The target was a polymerase nucleotidyl transferase domain-containing protein from Bacillales.

Target sequence: MKEIKRLEPLQAATQFIFKHYPHCQGALLAGSVVRGEATHTSDLDIVIFDENFTSSFRESLIEFGWAIEVFAHSLTSYQAFFKSDCKRARPSLPRMISEGIILVDNGIVQSIKKEAAQLLEKGPEKWPEETIRLKRYFISDALDDLIGSSNTGESLFIANTLAYITHEFVLRTNGHWIGDSKWIVRSLNNYNKSFSKEFVEAFEIFYKTGSKVKVIQLVDKVLAPHGGRLFEGFSLGKE

Starting nanobody, numbered sequentially along the chain: QVQLQESGGGLVQAGGSLRLSCAASGNTISYYVMGWYRQAPGKEREFVAAITVGGNAPYADSVKGRFTISRDNAKNTVYLQMNSLKPEDTAVYYCASAGSAYWGQGTQVTVSS

Predicted structure:
């Protein structure tokens, strides 16, 4: 038993601000609690904006029965995180801010929230053709490794890699944000729920039975609009 | 800079009601989480209620359903409506703002049995 009575999320967040960041210019409660998806192990995510911070930082605390994750920014340092998040197509900070419940707003939080929402609506930068070819090659390489593997332990991790890079490929080539960990399925659902179900079923069958058939079919289906598997004629670094 | 002045405290019989006011000056409260804390003699100061910029109002379990926090941004004032008062509600009640970190001087509430 590891449950300590947790205050209601909003009560915990407001008390936290009063105690630890009473001078902030902006604060939001974010994460699974604002999406209605919190579990007994979920964090309480709090975004802070304070003009006296010289740089962004992160800290973790336990208080009010919560594991609290603080994402702290100056009034401008969040911009670098928006840029890097959007470049990697995993828009963690824009999502937290866009979805967040405003606790404190000394003039800047509403505009940052709108900026975040606009970035999310726009989607990630389009991959150029040379990137698509590179990804096809590495996906094909991982697929061949899975097909040829007779080592169960190796196959588990090859499949994990293949799941990540295949989901990235389908989302990026269709202009959608990608995920990591639990956000892989959430990102696929945002793109196409039918495909998401097919994706999950293919890997579930592999992990439960060792059958590679559905994974192979799924990967080939994903690659087909872009020319299919790639080995011959690929080069990297050649001028 | 925000300055906070509480009023509306006093002596009341159990089951009665009081309305506390917290008048703010120096800056608009619309930017801040505004809240009420209380401190009984010999005890630590404890959270009672808060109201966020977005209008959400969390309450301590001990007062939920009996107390209501509200704000009037035009009057730059926060209120705490206290109903069904109990002797254990006896305390000095402090108004506070987060984002500016100011506290009022407090107003005494005494609930007699």
């Amino acid at each position: 038993m590891k449950e300590i009575k947790r205050l209601e999320p909003l009560q915990a967040a407001t008390q936290f601000i009063f105690k630890h960041y009473p001078h902030c210019q902006g604060a939001l409660l974010a994460g699974s609690v604002v999406r209605g998806e919190a579990t007994h192990t979920s964090d309480l995510d709090i975004v802070i904006f304070d003009e006296n911070f010289t740089s962004s930082f992160r800290e973790s605390l336990i208080e009010f029965g919560w594991a609290i994750e603080v994402f702290a920014h100056s009034l401008t340092s969040y911009q670098a995180f928006f840029k890097s998040d959007c470049k990697r197509a995993r828009p963690s900070l824009p999502r937290m801010i866009s979805e967040g419940i405003i606790l404190v707003d000394n003039g800047i939080v509403q505009s940052i929230k709108k900026e975040a929402a606009q970035l999310l609506e726009k989607g990630p930068e389009k991959w150029p053709e040379e990137t698509i070819r590179l990804k096809r090659y590495f996906i094909s390489d991982a697929l061949d490794d899975l097909i040829g593997s007779s080592n169960t332990g190796e196959s588990l991790f090859i499949a994990n890699t293949l799941a990540y890079i295949t989901h990235e490929f389908v989302l990026r080539t269709n202009g959608h944000w990608i995920g990591d960990s639990k956000w892989i399925v959430r990102s696929l659902n945002n793109y196409n729920k039918s495909f998401s179900k097919e994706f999950v079923e293919a890997f579930e069958i592999f992990y439960k039975t060792g059958s590679k058939v559905k994974v192979i079919q799924l990967v080939d289906k994903v690659l087909a609009p872009h020319g299919g598997r790639l080995f011959e004629g690929f080069s990297l670094g050649k001028e | 800079q925000v300055q906070l002045q509480e009023s509306g405290g006093g002596l009341v019989q159990a089951g009665g009601s009081l309305r506390l006011s917290c008048a703010a000056s120096g800056n608009t409260i619309s930017y801040y989480v505004m809240g009420w804390y209380r401190q009984a003699p010999g005890k630590e100061r404890e959270f009672v209620a808060a109201i966020t910029v977005g209008g959400n109002a969390p309450y301590a379990d001990s007062v939920k359903g009996r107390f209501t926090i509200s704000r009037d941004n035009a009057k730059n004032t926060v209120y705490l409506q206290m109903n069904s008062l109990k002797p254990e509600d006896t305390a000095v009640y402090y108004c506070a703002s987060a984002g500016s970190a100011y506290w009022g001087q407090g107003t005494q509430v005494t609930v007699s049995s």

All structures and outcomes here came from computational prediction, and none from an assay.

The first round made the replacement N56D in CDR2, where the asparagine rested against target L10. Relative to the template (the best design so far, here the starting nanobody), N56D weakened the predicted association. The aspartate still met L10, while at target L103 binder V33 gained a backbone hydrogen bond and binder V53 lost its packing. The two side chains were similar in shape, so the negative charge was the likely cost.

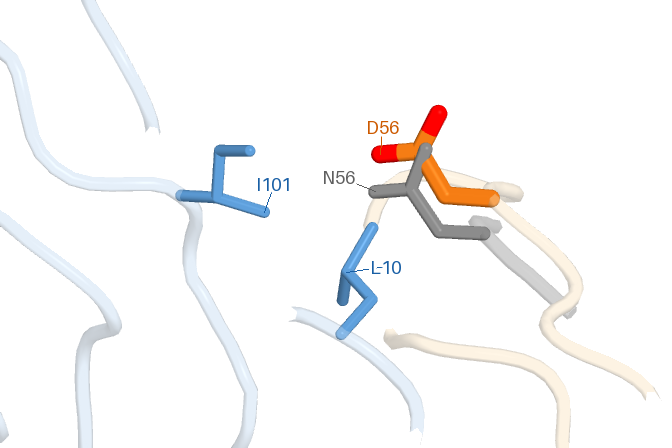
N56D beside target L10 and I101, with the old side chain gray, the new one orange and target residues blue. Here and below, any dashes link polar atoms that lie close in one sampled model; the text counts only contacts that most of the models share.

Round two tried Y32P in CDR1, where the tyrosine grazed target L103 and N106. It was expected to weaken binding greatly, and no reliable complex emerged. Proline restricts the backbone, and it may have distorted the stretch that held binder Y31 and V33 against the target.

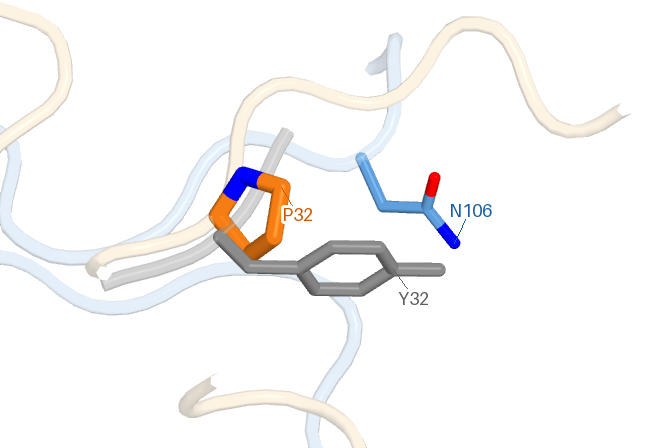
Y32P with target N106.

Round three made G99V in CDR3, at a glycine whose backbone hydrogen-bonded to that of target P22. The binder bearing G99V was predicted to stick far worse than the template. It could not be placed with confidence; perhaps the loop needed glycine's flexibility or small size to approach P22.

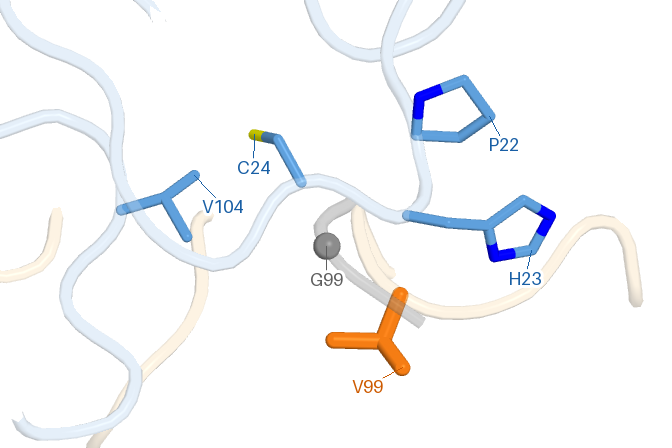
G99V with target P22, H23, C24 and V104.

Round four combined A50G+Y59F+S97R. In CDR2, A50 lightly touched target T14 and F18, and Y59 brushed target Q11; in CDR3, S97 grazed F18. The mutant's computed binding was greatly diminished. With three replacements and no trustworthy structure, the loss could not be assigned to any one of them.

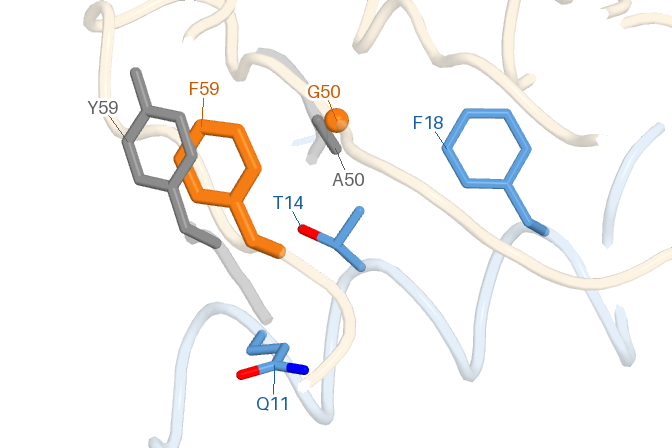
Y59F and A50G with target Q11, T14 and F18.

Round five introduced G35Y in CDR1, where the glycine just reached target F18. Relative to the template, it sharply weakened the modelled association and left the binding arrangement uncertain. The tyrosine ring probably took up room that F18 needed among binder V33, Y37, A96 and A98.

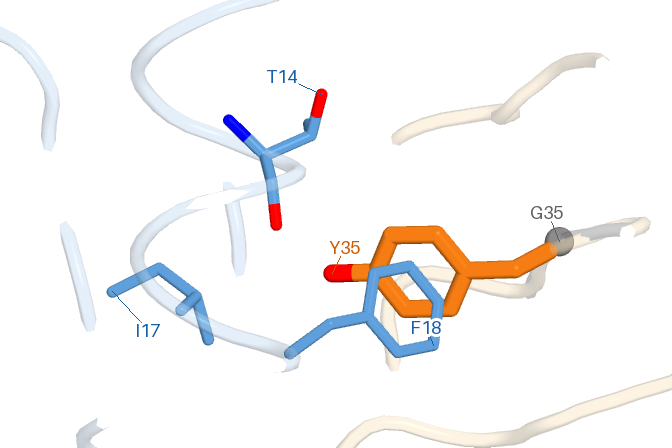
G35Y laid onto the earlier design's pose, with target T14, I17 and F18.

Round six joined S30K+P58A+A101G. S30 in CDR1 had no steady target contact, P58 in CDR2 lay against target L10 and Q11, and A101 in CDR3 packed against target P22 and H23, with a backbone hydrogen bond to P22. The set was expected to improve binding and became the template.

K30 still had no steady partner, A58 kept the proline's contacts, and G101 kept only the hydrogen bond. The backbone of binder S100 gained a hydrogen bond to target H23, while packing was lost between binder V53 and target L103, and between binder N56 and target L10. A more pliable CDR3 may have helped, but no replacement was tested alone.

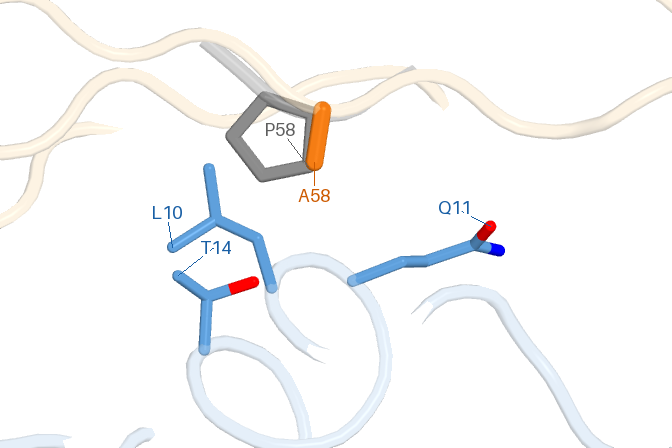
P58A with target L10, Q11 and T14.

Round seven made T28S in CDR1, at a threonine with no lasting contact with the target. The binder bearing T28S was predicted to stick better than the template, and it was carried forward. Serine made no steady contact either, so the contacts did not explain the gain.

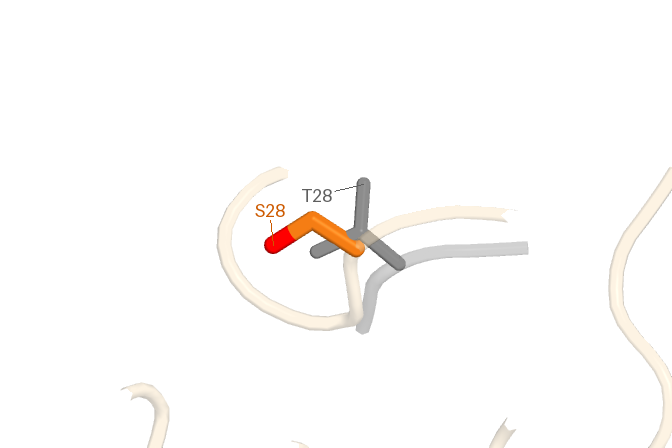
T28S, with no target residue close enough to be drawn.

Round eight changed CDR3 with A96G+G99P+G101H. A96 had leaned on target F18, and both glycines had formed backbone hydrogen bonds with target P22. In this mutant, predicted binding fell steeply, and no dependable complex was found. Stiffening or crowding beside P22 was a plausible cause, in keeping with G99V, although the three effects could not be separated.

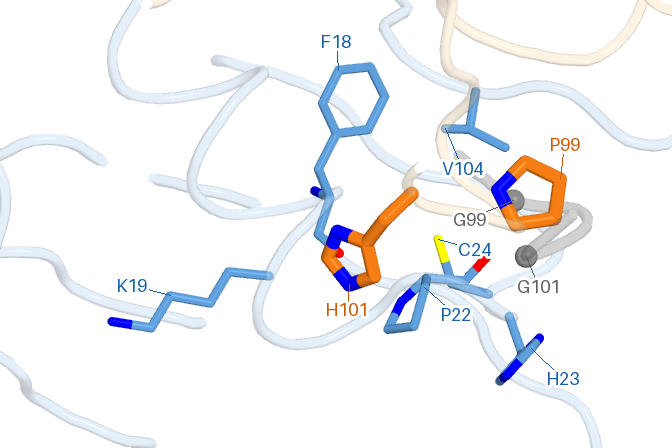
G99P and G101H with target F18, K19, P22, H23, C24 and V104.

Round nine tried Y32T+N56I+S97E, one replacement in each CDR. In the template, Y32 packed against target N106, N56 skimmed target L10 and I101, and S97 grazed target F18 and P22. The combination greatly weakened the computed association.

T32 only brushed target L103 and V104, I56 packed against L10, and E97 scarcely met F18. Binder Y31 also lost its packing with N106, and binder V53 with V104. Removing the aromatic ring or setting a charge beside F18 could each have contributed.

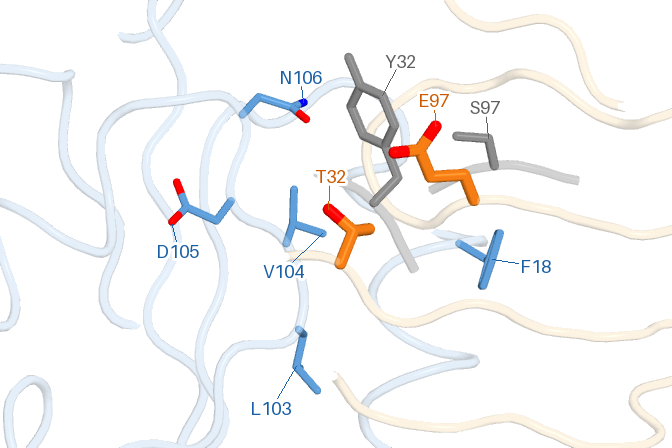
Y32T and S97E with target F18, L103, V104, D105 and N106.

Round ten made S97W alone, at the CDR3 serine that lightly touched target F18 and P22. It was expected to weaken binding severely, and the variant had no reliable placement. Position 97 lay between two binder alanines that supported F18, and so large a ring may have disturbed them.

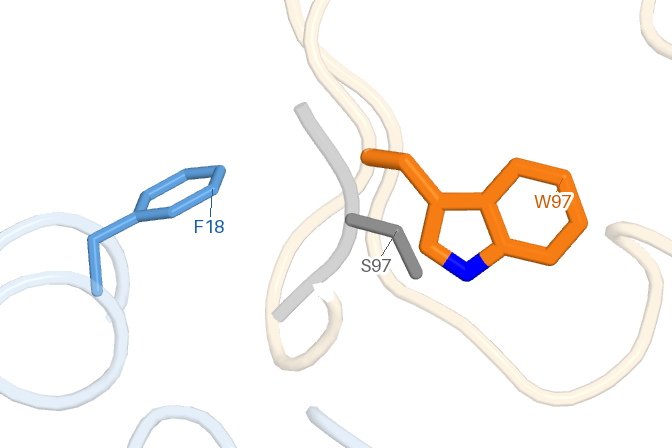
S97W with target F18.

Round eleven introduced G101M, at the CDR3 glycine bonded through its backbone to target P22. The binder bearing G101M was predicted to stick far worse than the template. Methionine packed against target F18 and P22, but the backbone bond disappeared, as did the one from binder S100 to target H23. The added nonpolar contact apparently could not repay the lost hydrogen bonds.

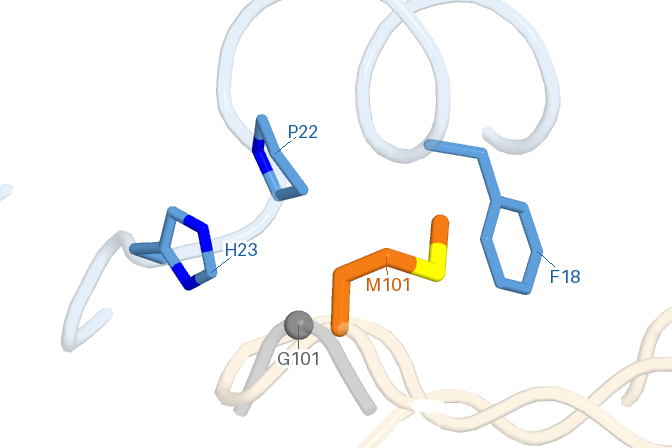
G101M with target F18, P22 and H23.

Round twelve repeated N56D on the newer template, in which the asparagine only skimmed target L10 and I101. The mutant's modelled binding was diminished. Aspartate made the same faint contacts, which again suggested that a negative charge was unwelcome beside these nonpolar residues.

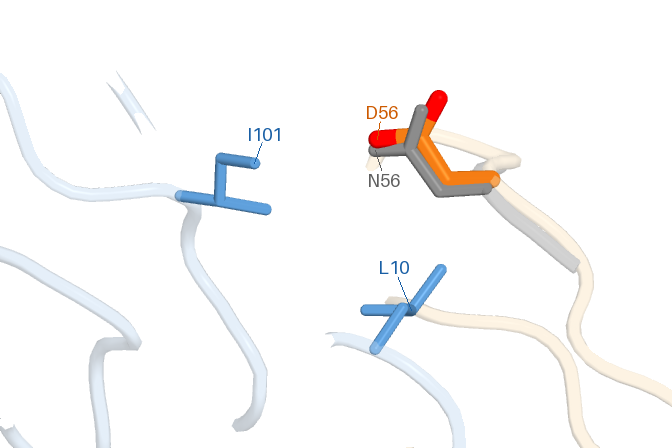
N56D with target L10 and I101.

Round thirteen made V33L in CDR1. The valine packed against target T14, F18 and L103 and shared a backbone hydrogen bond with L103. Relative to the template, V33L greatly strengthened the predicted association, and it was kept.

Leucine retained T14 and F18 and reached target I17 on the same helix. The L103 contacts were lost, along with a backbone bond between binder S100 and target P22. One extra carbon probably let the side chain fill a nonpolar space against the helix well enough to outweigh those losses.

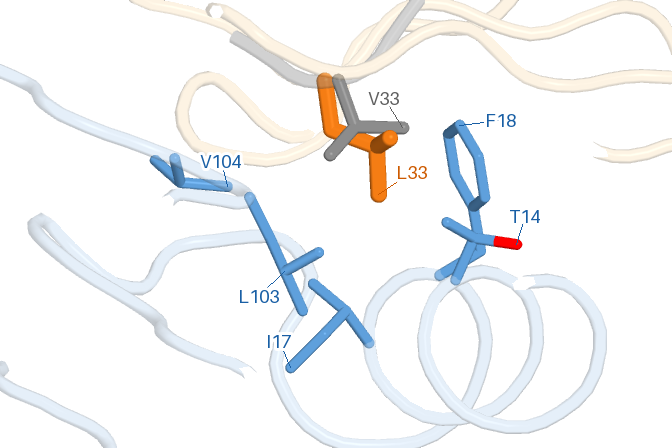
V33L with target T14, I17, F18, L103 and V104.

Round fourteen tried G99L in CDR3, where the glycine still made its backbone bond to target P22. It was expected to weaken binding greatly. Leucine merely brushed target P22 and H23, binder positions 99 and 101 both lost their bonds to P22, and binder A98 no longer packed against target F18. A new hydrogen bond from binder Y32 to target N106 did not compensate. As with valine, a side chain here seemed incompatible with the close approach of the loop.

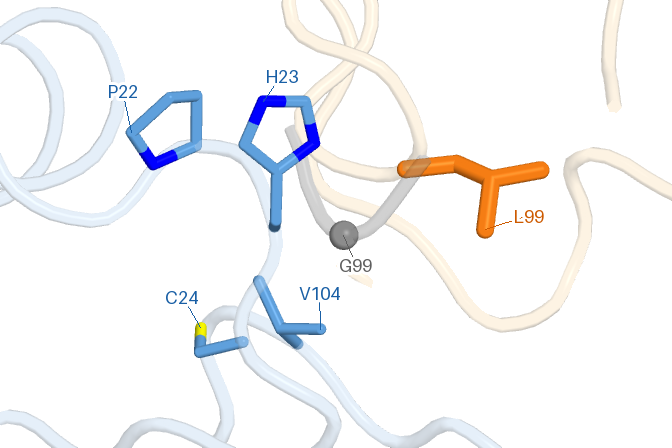
G99L with target P22, H23, C24 and V104.

Round fifteen made A96G alone, removing a CDR3 methyl group that rested on target F18. The binder bearing A96G was predicted to stick about as well as the template, which stayed unchanged. Glycine hardly touched F18, but binder W103 now packed against that ring and may have made up the difference. This suggested that A96G was not the main cause of the loss in round eight, though the templates differed.

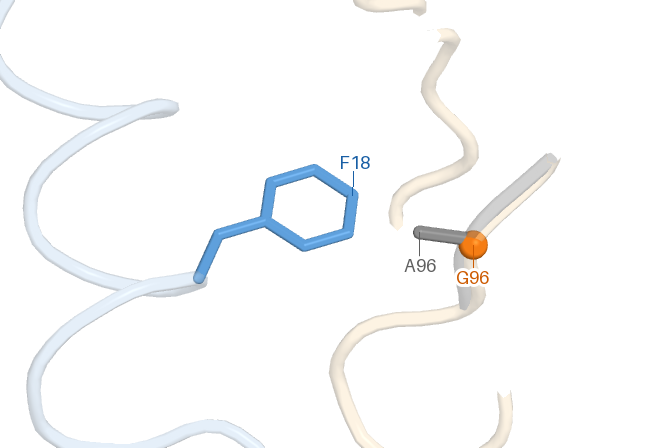
A96G with target F18.

Round sixteen introduced A58E in CDR2, where the alanine lay against target L10 and Q11. Computed binding of the mutant was diminished. Glutamate kept both contacts; binder N56 regained packing with L10, and binder V53 lost it with target I102. A negative charge beside nonpolar L10, with the acidic target E8 nearby, was a possible cause.

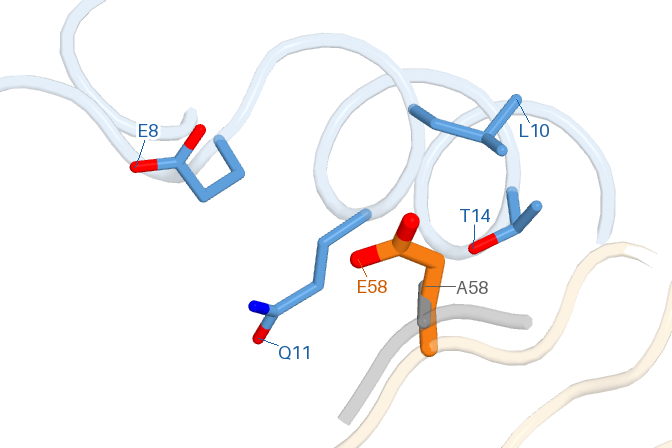
A58E with target E8, L10, Q11 and T14.

The best design overall was the template from round thirteen, which carried T28S+S30K+V33L+P58A+A101G. It was predicted to bind far better than the starting nanobody, with a confidently modelled interface.

Final sequence: QVQLQESGGGLVQAGGSLRLSCAASGNSIKYYLMGWYRQAPGKEREFVAAITVGGNAAYADSVKGRFTISRDNAKNTVYLQMNSLKPEDTAVYYCASAGSGYWGQGTQVTVSS

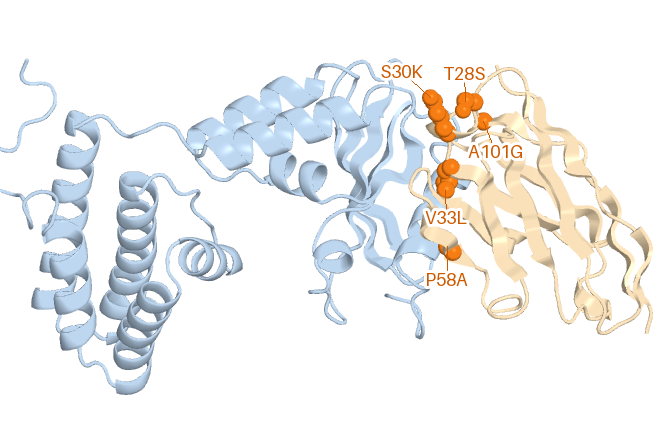
The whole final complex, with the target pale blue, the binder pale orange and the side chains that differ from the start as orange spheres.

The predictions favored a fitted, largely nonpolar surface against the target helix running through L10 to F18. Binder L33, Y37, A96 and A98 surrounded target F18, and leucine at 33, which also met target T14 and I17, gave the clearest gain; the methyl group at 96 was dispensable. Binder F47, A50, T52 and A58 covered more of the helix. Beside it, binder V53 packed against the target strand at I102 and V104, binder Y31 held target D105 and N106, and binder D61 formed a salt bridge with target K5.

At the target's P22 and H23 loop, the predictions favored backbone hydrogen bonds from binder residues 99 to 101, with glycine at both ends. In the binder, they disfavored bulky side chains at 35, 97, 99 and 101, proline at 32, and negative charge at 56 or 58.